Researcher: The target is a DUF6906 domain-containing protein from Bacillus infantis: MSEEKKKRNKSEFPRWIELTYYDEKTGGILKYTGSAGDPNALFNLFDRLNLRKADVVQIFSNEHLIGEEEKNKLFDWVDKKRREKAEQMKNGKSPSRKQKEALQQANLDPAKHLIVKNLTKELHVINIETQRVAVIPA

The starting nanobody, numbered sequentially, is: QVQLVESGGGLVQPGRSLRLSCAASGYDLGKKARAWYRQAPGKQRELVASIFYRGATFYADSVKGRFTISRDNGKNTVYLQMNSLKPEDTAVYYCNVLNSDYWGQGTQVTVSS

Modeller: All structures and outcomes here are computed predictions, untested by experiment.

Researcher: Do histidine in place of the binder's Tyr53 and lysine in place of its Arg54 make predicted binding better or worse?

Modeller: Better. In CDR2, Tyr53 has no steady contact, whereas His53 rests against target Tyr22 and hydrogen-bonds to target Glu24. Lys54 trades arginine's contacts with the target's Glu24 backbone and Gly27 for a salt bridge to Glu24. Either could help, and both enter the template, our best design so far.

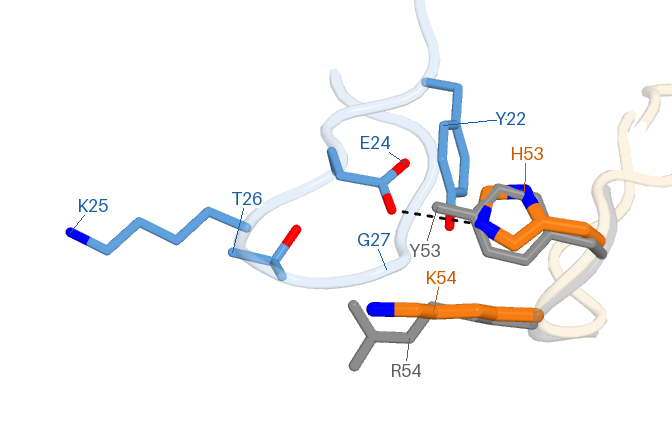
His53 and Lys54 near target Tyr22 and Glu24, with old side chains gray, new ones orange and target residues blue. In every panel, a dashed line is a polar contact in that particular model; the description keeps to bonds found in a majority of the models.

Researcher: With proline in place of His53 and asparagine in place of Phe58, predicted binding stays about equal. True or false?

Modeller: False; it is far worse, with no reliable pose. Proline cannot supply histidine's hydrogen bond, and polar asparagine seems a poor substitute for the ring covering target Thr20, Val57 and Gln58.

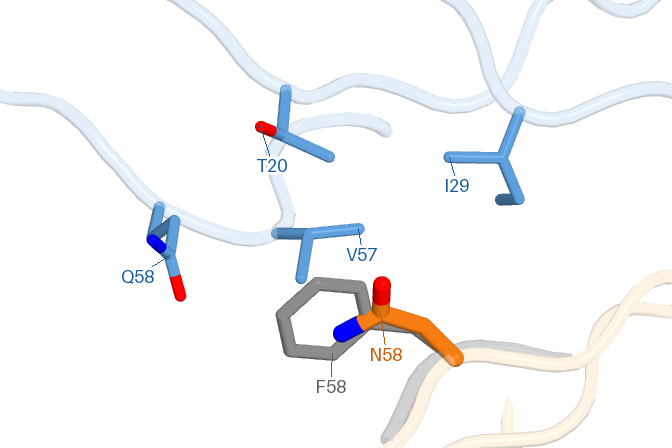
Asparagine replacing Phe58, near target Thr20, Val57 and Gln58.

Researcher: Is a mutant with leucine in place of Phe52 and tyrosine in place of Leu98 predicted to bind more tightly?

Modeller: No, far more weakly, and its placement is uncertain. Phe52 spans target Tyr22, Ile29, Asp55 and Val57, which leucine may cover poorly. Tyrosine also adds bulk in CDR3, where Leu98 only grazes the target.

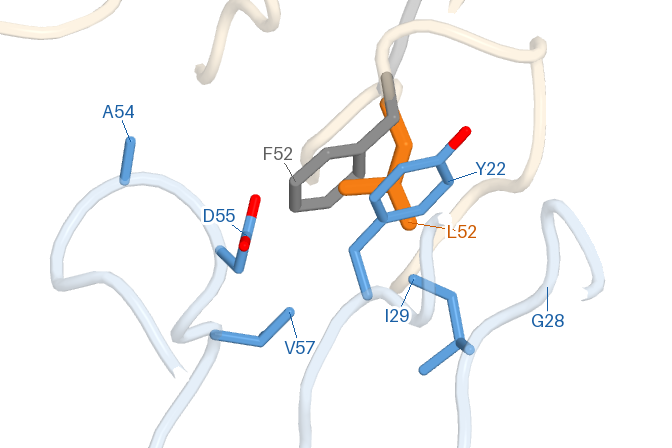
Leucine replacing Phe52, overlaid near target Tyr22, Ile29 and Val57.

Researcher: Evaluate serine in place of Ala33 with arginine in place of His53.

Modeller: It probably underperforms the template. Position 33, in CDR1, still just brushes target Ala54. Arg53 gains salt bridges to target Glu24 and Asp55 but approaches the target's Arg52, so repulsion may outweigh them.

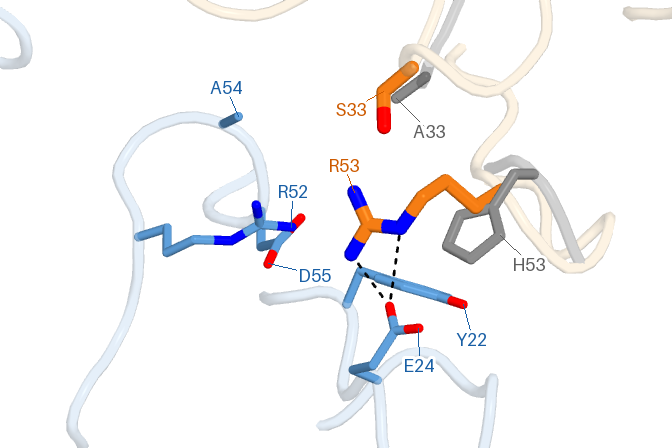
Arg53 and Ser33 near target Glu24, Arg52 and Asp55.

Researcher: What verdict would you give tryptophan in place of Ala33 with leucine in place of Ala56?

Modeller: Strongly unfavourable; predicted binding drops and no convincing complex emerges. Ala56 nestles against target Tyr22, Gly28 and Ile29. Both mutations enlarge small residues, so crowding is plausible.

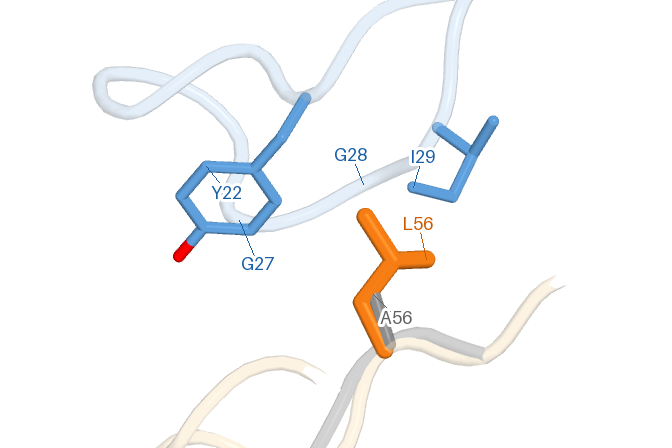
Leucine replacing Ala56, overlaid near target Tyr22, Gly28 and Ile29.

Researcher: Do glycine in place of Phe52 and aspartate in place of Asn99 lose or gain predicted affinity?

Modeller: They lose a great deal, leaving no dependable pose. Glycine removes the ring altogether. Asn99, in CDR3, hydrogen-bonds to target Lys71 and the backbone of target Lys53 and Val56; aspartate's side chain cannot donate such bonds.

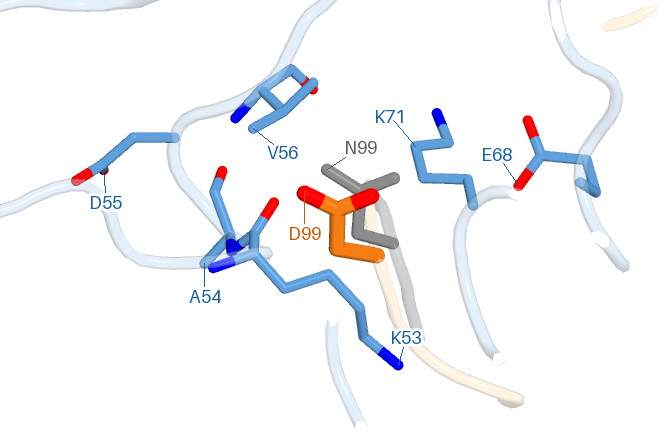
Aspartate replacing Asn99, overlaid near target Lys53, Val56 and Lys71.

Researcher: Do tyrosine in place of Ser50 and leucine in place of Asn99 leave predicted binding better or worse?

Modeller: Far worse, without a trustworthy pose. Leucine gives up asparagine's polar group, while tyrosine may not fit where Ser50 skims target Val57.

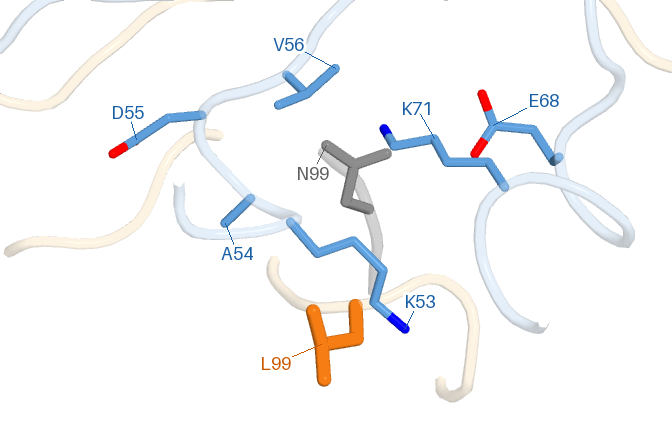
Leucine replacing Asn99, near target Lys53, Val56 and Lys71.

Researcher: With glycine in place of Ala33 and arginine in place of Asn99, predicted binding matches the template. True or false?

Modeller: False; it improves. Arg99 exchanges asparagine's hydrogen bonds for salt bridges to target Glu24 and Asp55, and lies against target Arg52 despite their like charges. Gly33 has no steady contact. In the framework, Gln44 picks up target Glu69 while Tyr37 loses its bond to target Glu68. The salt bridges are a likely explanation, though glycine may contribute. Both mutations join the template.

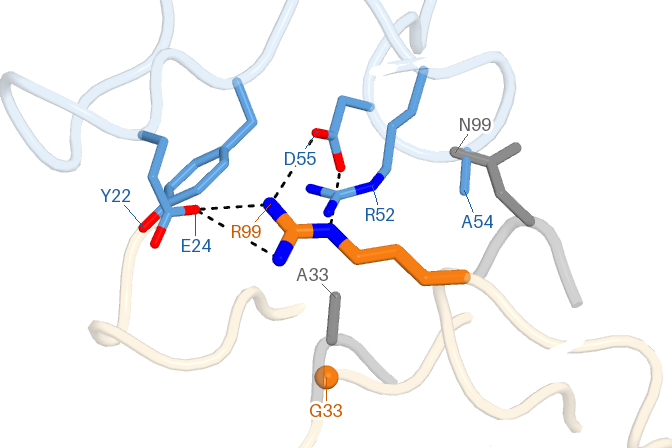
Arg99 and Gly33 near target Glu24, Arg52 and Asp55, with the old binder overlaid.

Researcher: Should glutamine in place of Leu98 and asparagine in place of Arg99 give tighter predicted binding?

Modeller: No, much weaker. Position 98 remains marginal, while Asn99 leans on target Ala54 without recovering its earlier hydrogen bonds. Losing both salt bridges probably hurts.

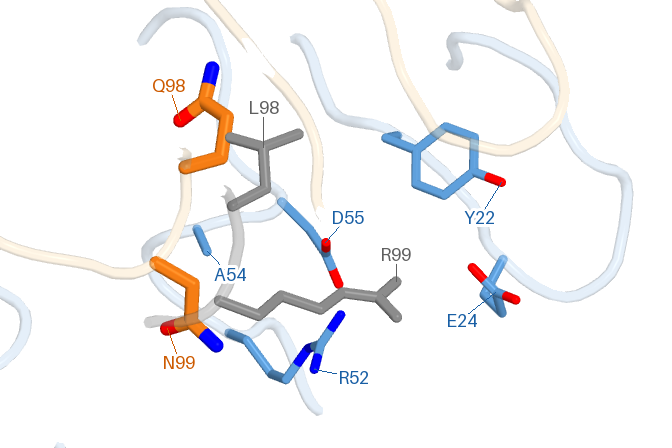
Asn99 and Gln98 near target Glu24, Ala54 and Asp55.

Researcher: Evaluate methionine in place of Phe58 with isoleucine in place of Arg99.

Modeller: It probably falls far below the template, and no pose is credible. Isoleucine cannot pair with the target's acidic residues, and flexible methionine may pack less well than a flat ring.

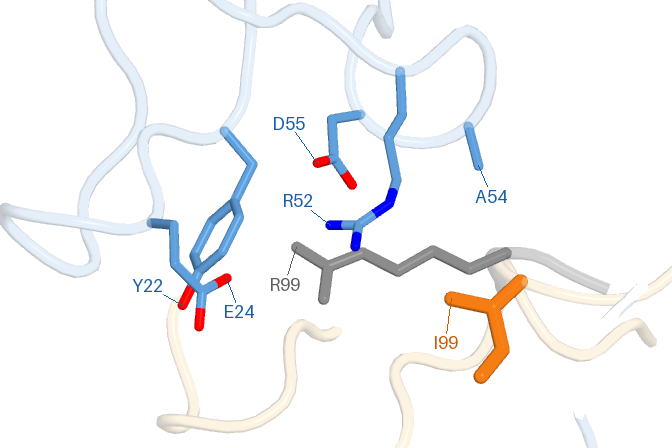
Isoleucine replacing Arg99, overlaid near target Glu24 and Asp55.

Researcher: Your verdict on arginine in place of both His53 and Phe58?

Modeller: Very unfavourable; predicted binding falls and the pose is unresolved. Arg53 has already featured in a weaker mutant, and Arg58 would bring charge to the largely nonpolar contact around target Val57.

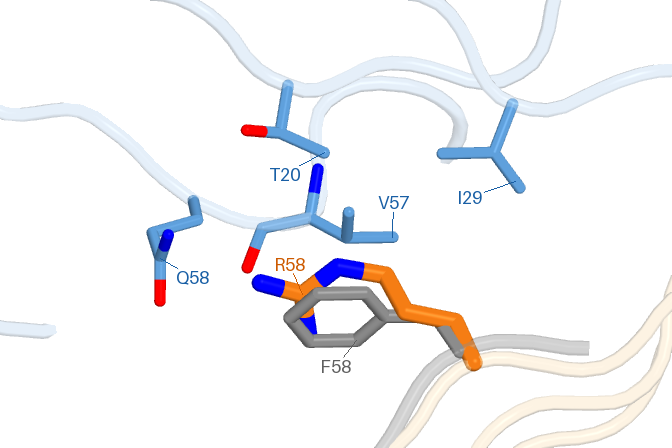
Arginine replacing Phe58, overlaid near target Thr20, Val57 and Gln58.

Researcher: Does isoleucine in place of both Phe52 and Thr57 lose or gain predicted affinity?

Modeller: It loses heavily, with no settled pose. The binder's Thr57 hardly reaches target Ile29, so I suspect the loss of Phe52's broad ring matters more.

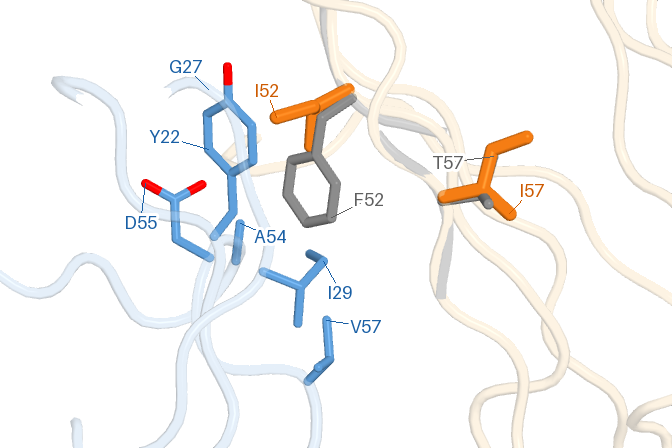
Ile52 and Ile57 overlaid near target Tyr22, Ile29 and Val57.

Researcher: Is predicted binding better or worse with isoleucine in place of both Thr57 and Leu98?

Modeller: Better, and both enter the template. They only graze target Ile29 and Ala54 respectively, as before. Binder Ala56 regains a touch on target Gly28, but the contacts don't really explain the gain. Ile57 being acceptable here points further to Phe52 in the previous mutant.

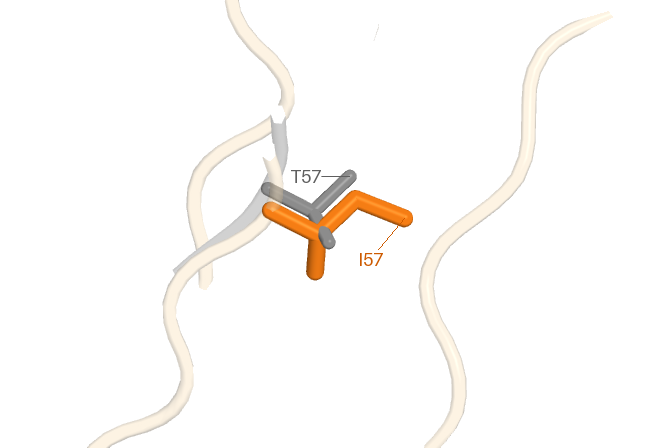
Isoleucine replacing Thr57, with no target residue close enough to draw.

Researcher: Alanine in place of His53 with valine in place of Ala56 leaves predicted binding about equal. True or false?

Modeller: False; it is much worse. Ala53 loses the bond to target Glu24 and scarcely meets target Tyr22. Val56 keeps target Tyr22 and Ile29 but loses Gly28, perhaps because it cannot sit as close.

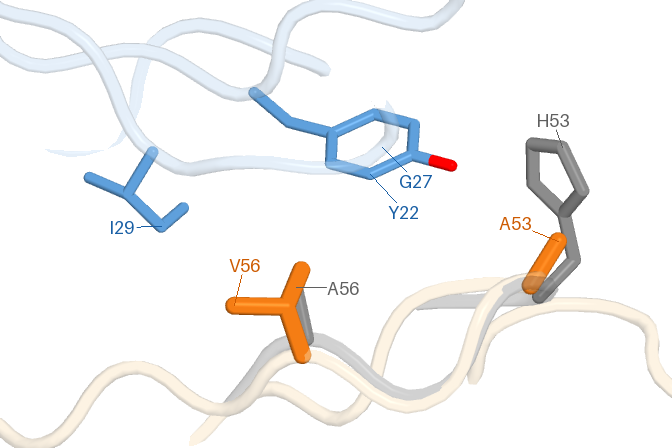
Val56 and Ala53 near target Tyr22 and Ile29, with the old binder overlaid.

Researcher: Do tyrosine in place of Phe52 and serine in place of Phe58 tighten predicted binding?

Modeller: No, they weaken it greatly. Tyr52 keeps target Tyr22 and Ile29 but loses Asp55 and Val57. Ser58 touches target Ile29 and Val57 but loses Thr20 and Gln58. Framework Leu47 also leaves target Val57, so the hydrophobic packing appears to loosen.

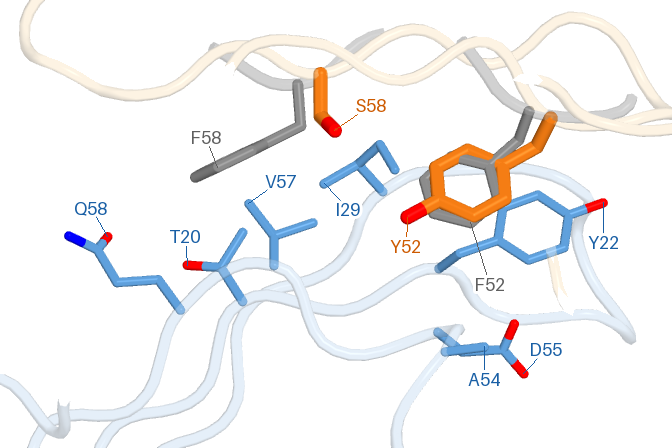
Tyr52 and Ser58 near target Thr20, Tyr22, Ile29 and Val57.

Researcher: Evaluate methionine in place of His53 with tyrosine in place of Ile57.

Modeller: It probably does far worse than the template, and lacks a reliable pose. Methionine cannot reproduce histidine's bond to target Glu24. Tyrosine's effect at the peripheral position 57 is unclear.

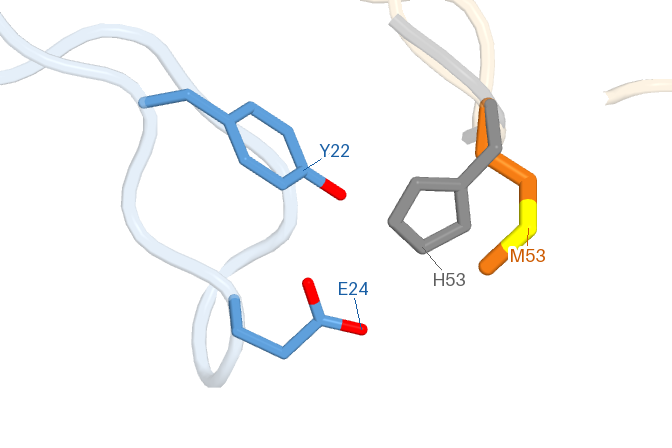
Methionine replacing His53, overlaid near target Tyr22 and Glu24.

Researcher: Your verdict on proline in place of Lys54 with valine in place of Ile57?

Modeller: Strongly unfavourable; predicted binding drops and the placement is doubtful. In this template, Lys54 hydrogen-bonds to the target's Glu24 backbone and lies against its Gly27. Proline has no hydrogen-bond donor and may distort CDR2, whereas valine is a mild change.

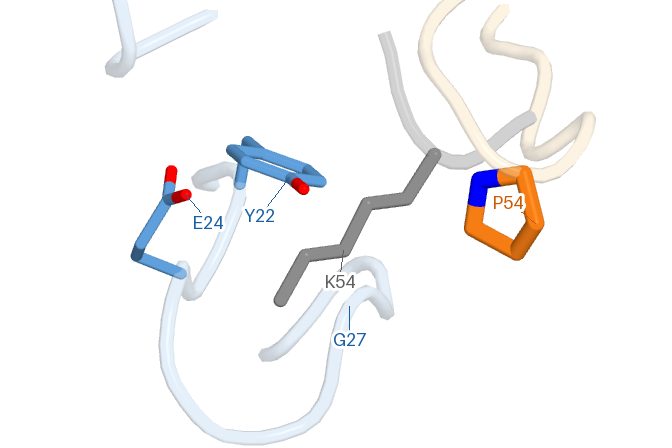
Proline replacing Lys54, overlaid near target Glu24 and Gly27.

Researcher: Do tyrosine in place of His53 and asparagine in place of Arg99 lose or gain predicted affinity?

Modeller: They lose a lot, and the binder shifts. Tyr53 merely brushes target Ala54 and Asp55, Asn99 bonds to target Lys71, and Gln44 moves from target Glu68 and Glu69 to Glu63. Both reversions give up links to target Glu24, which may help hold the pose.

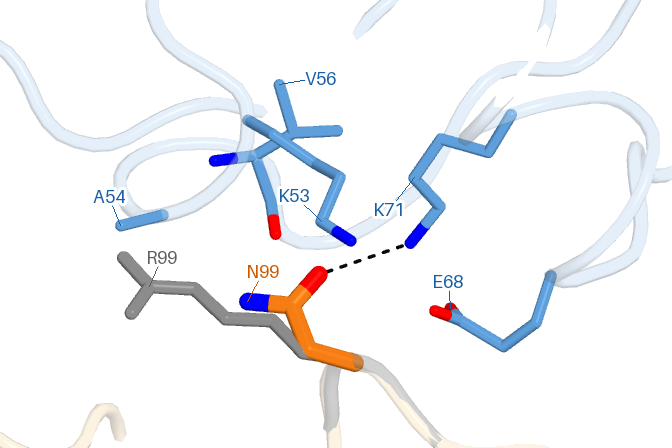
Asparagine replacing Arg99, near target Ala54 and Lys71, with the old binder overlaid.

Researcher: Which design is best overall?

Modeller: The template carrying Gly33, His53, Lys54, Ile57, Ile98 and Arg99. It is predicted to bind far better than the start, with moderate confidence in its interface: QVQLVESGGGLVQPGRSLRLSCAASGYDLGKKGRAWYRQAPGKQRELVASIFHKGAIFYADSVKGRFTISRDNGKNTVYLQMNSLKPEDTAVYYCNVIRSDYWGQGTQVTVSS

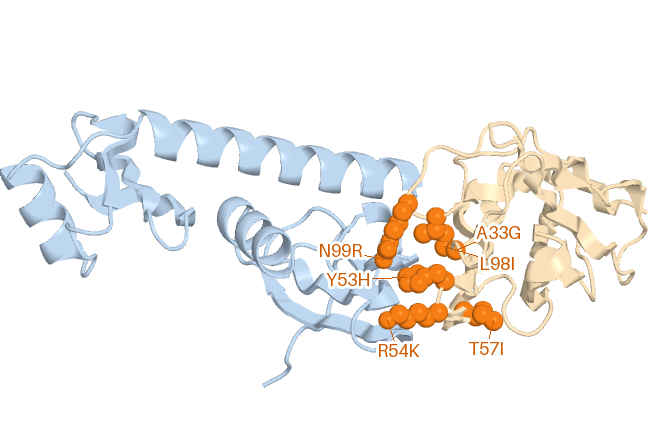
The final complex, with target pale blue, binder pale orange and side chains that differ from the start as orange spheres.

Researcher: What does this target want from a binder?

Modeller: The predictions favour phenylalanines at binder positions 52 and 58 and a small alanine at 56, together covering the target's Thr20, Tyr22, Ile29 and Val57. They favour hydrogen-bond donors around target Glu24: His53 for its side chain, Lys54 for its backbone, and Arg99 pairing with both it and target Asp55. Framework Tyr37 and Gln44 meet the target helix at Glu68 and Glu69, and Leu47 adds packing on target Val57. Glycine at 33 and isoleucines at 57 and 98 accompany gains, for unclear reasons.

They argue against replacing either phenylalanine or His53, enlarging Ala56, putting proline in CDR2 or removing Arg99's charge. Because the mutations come in pairs, each single-position preference remains an inference.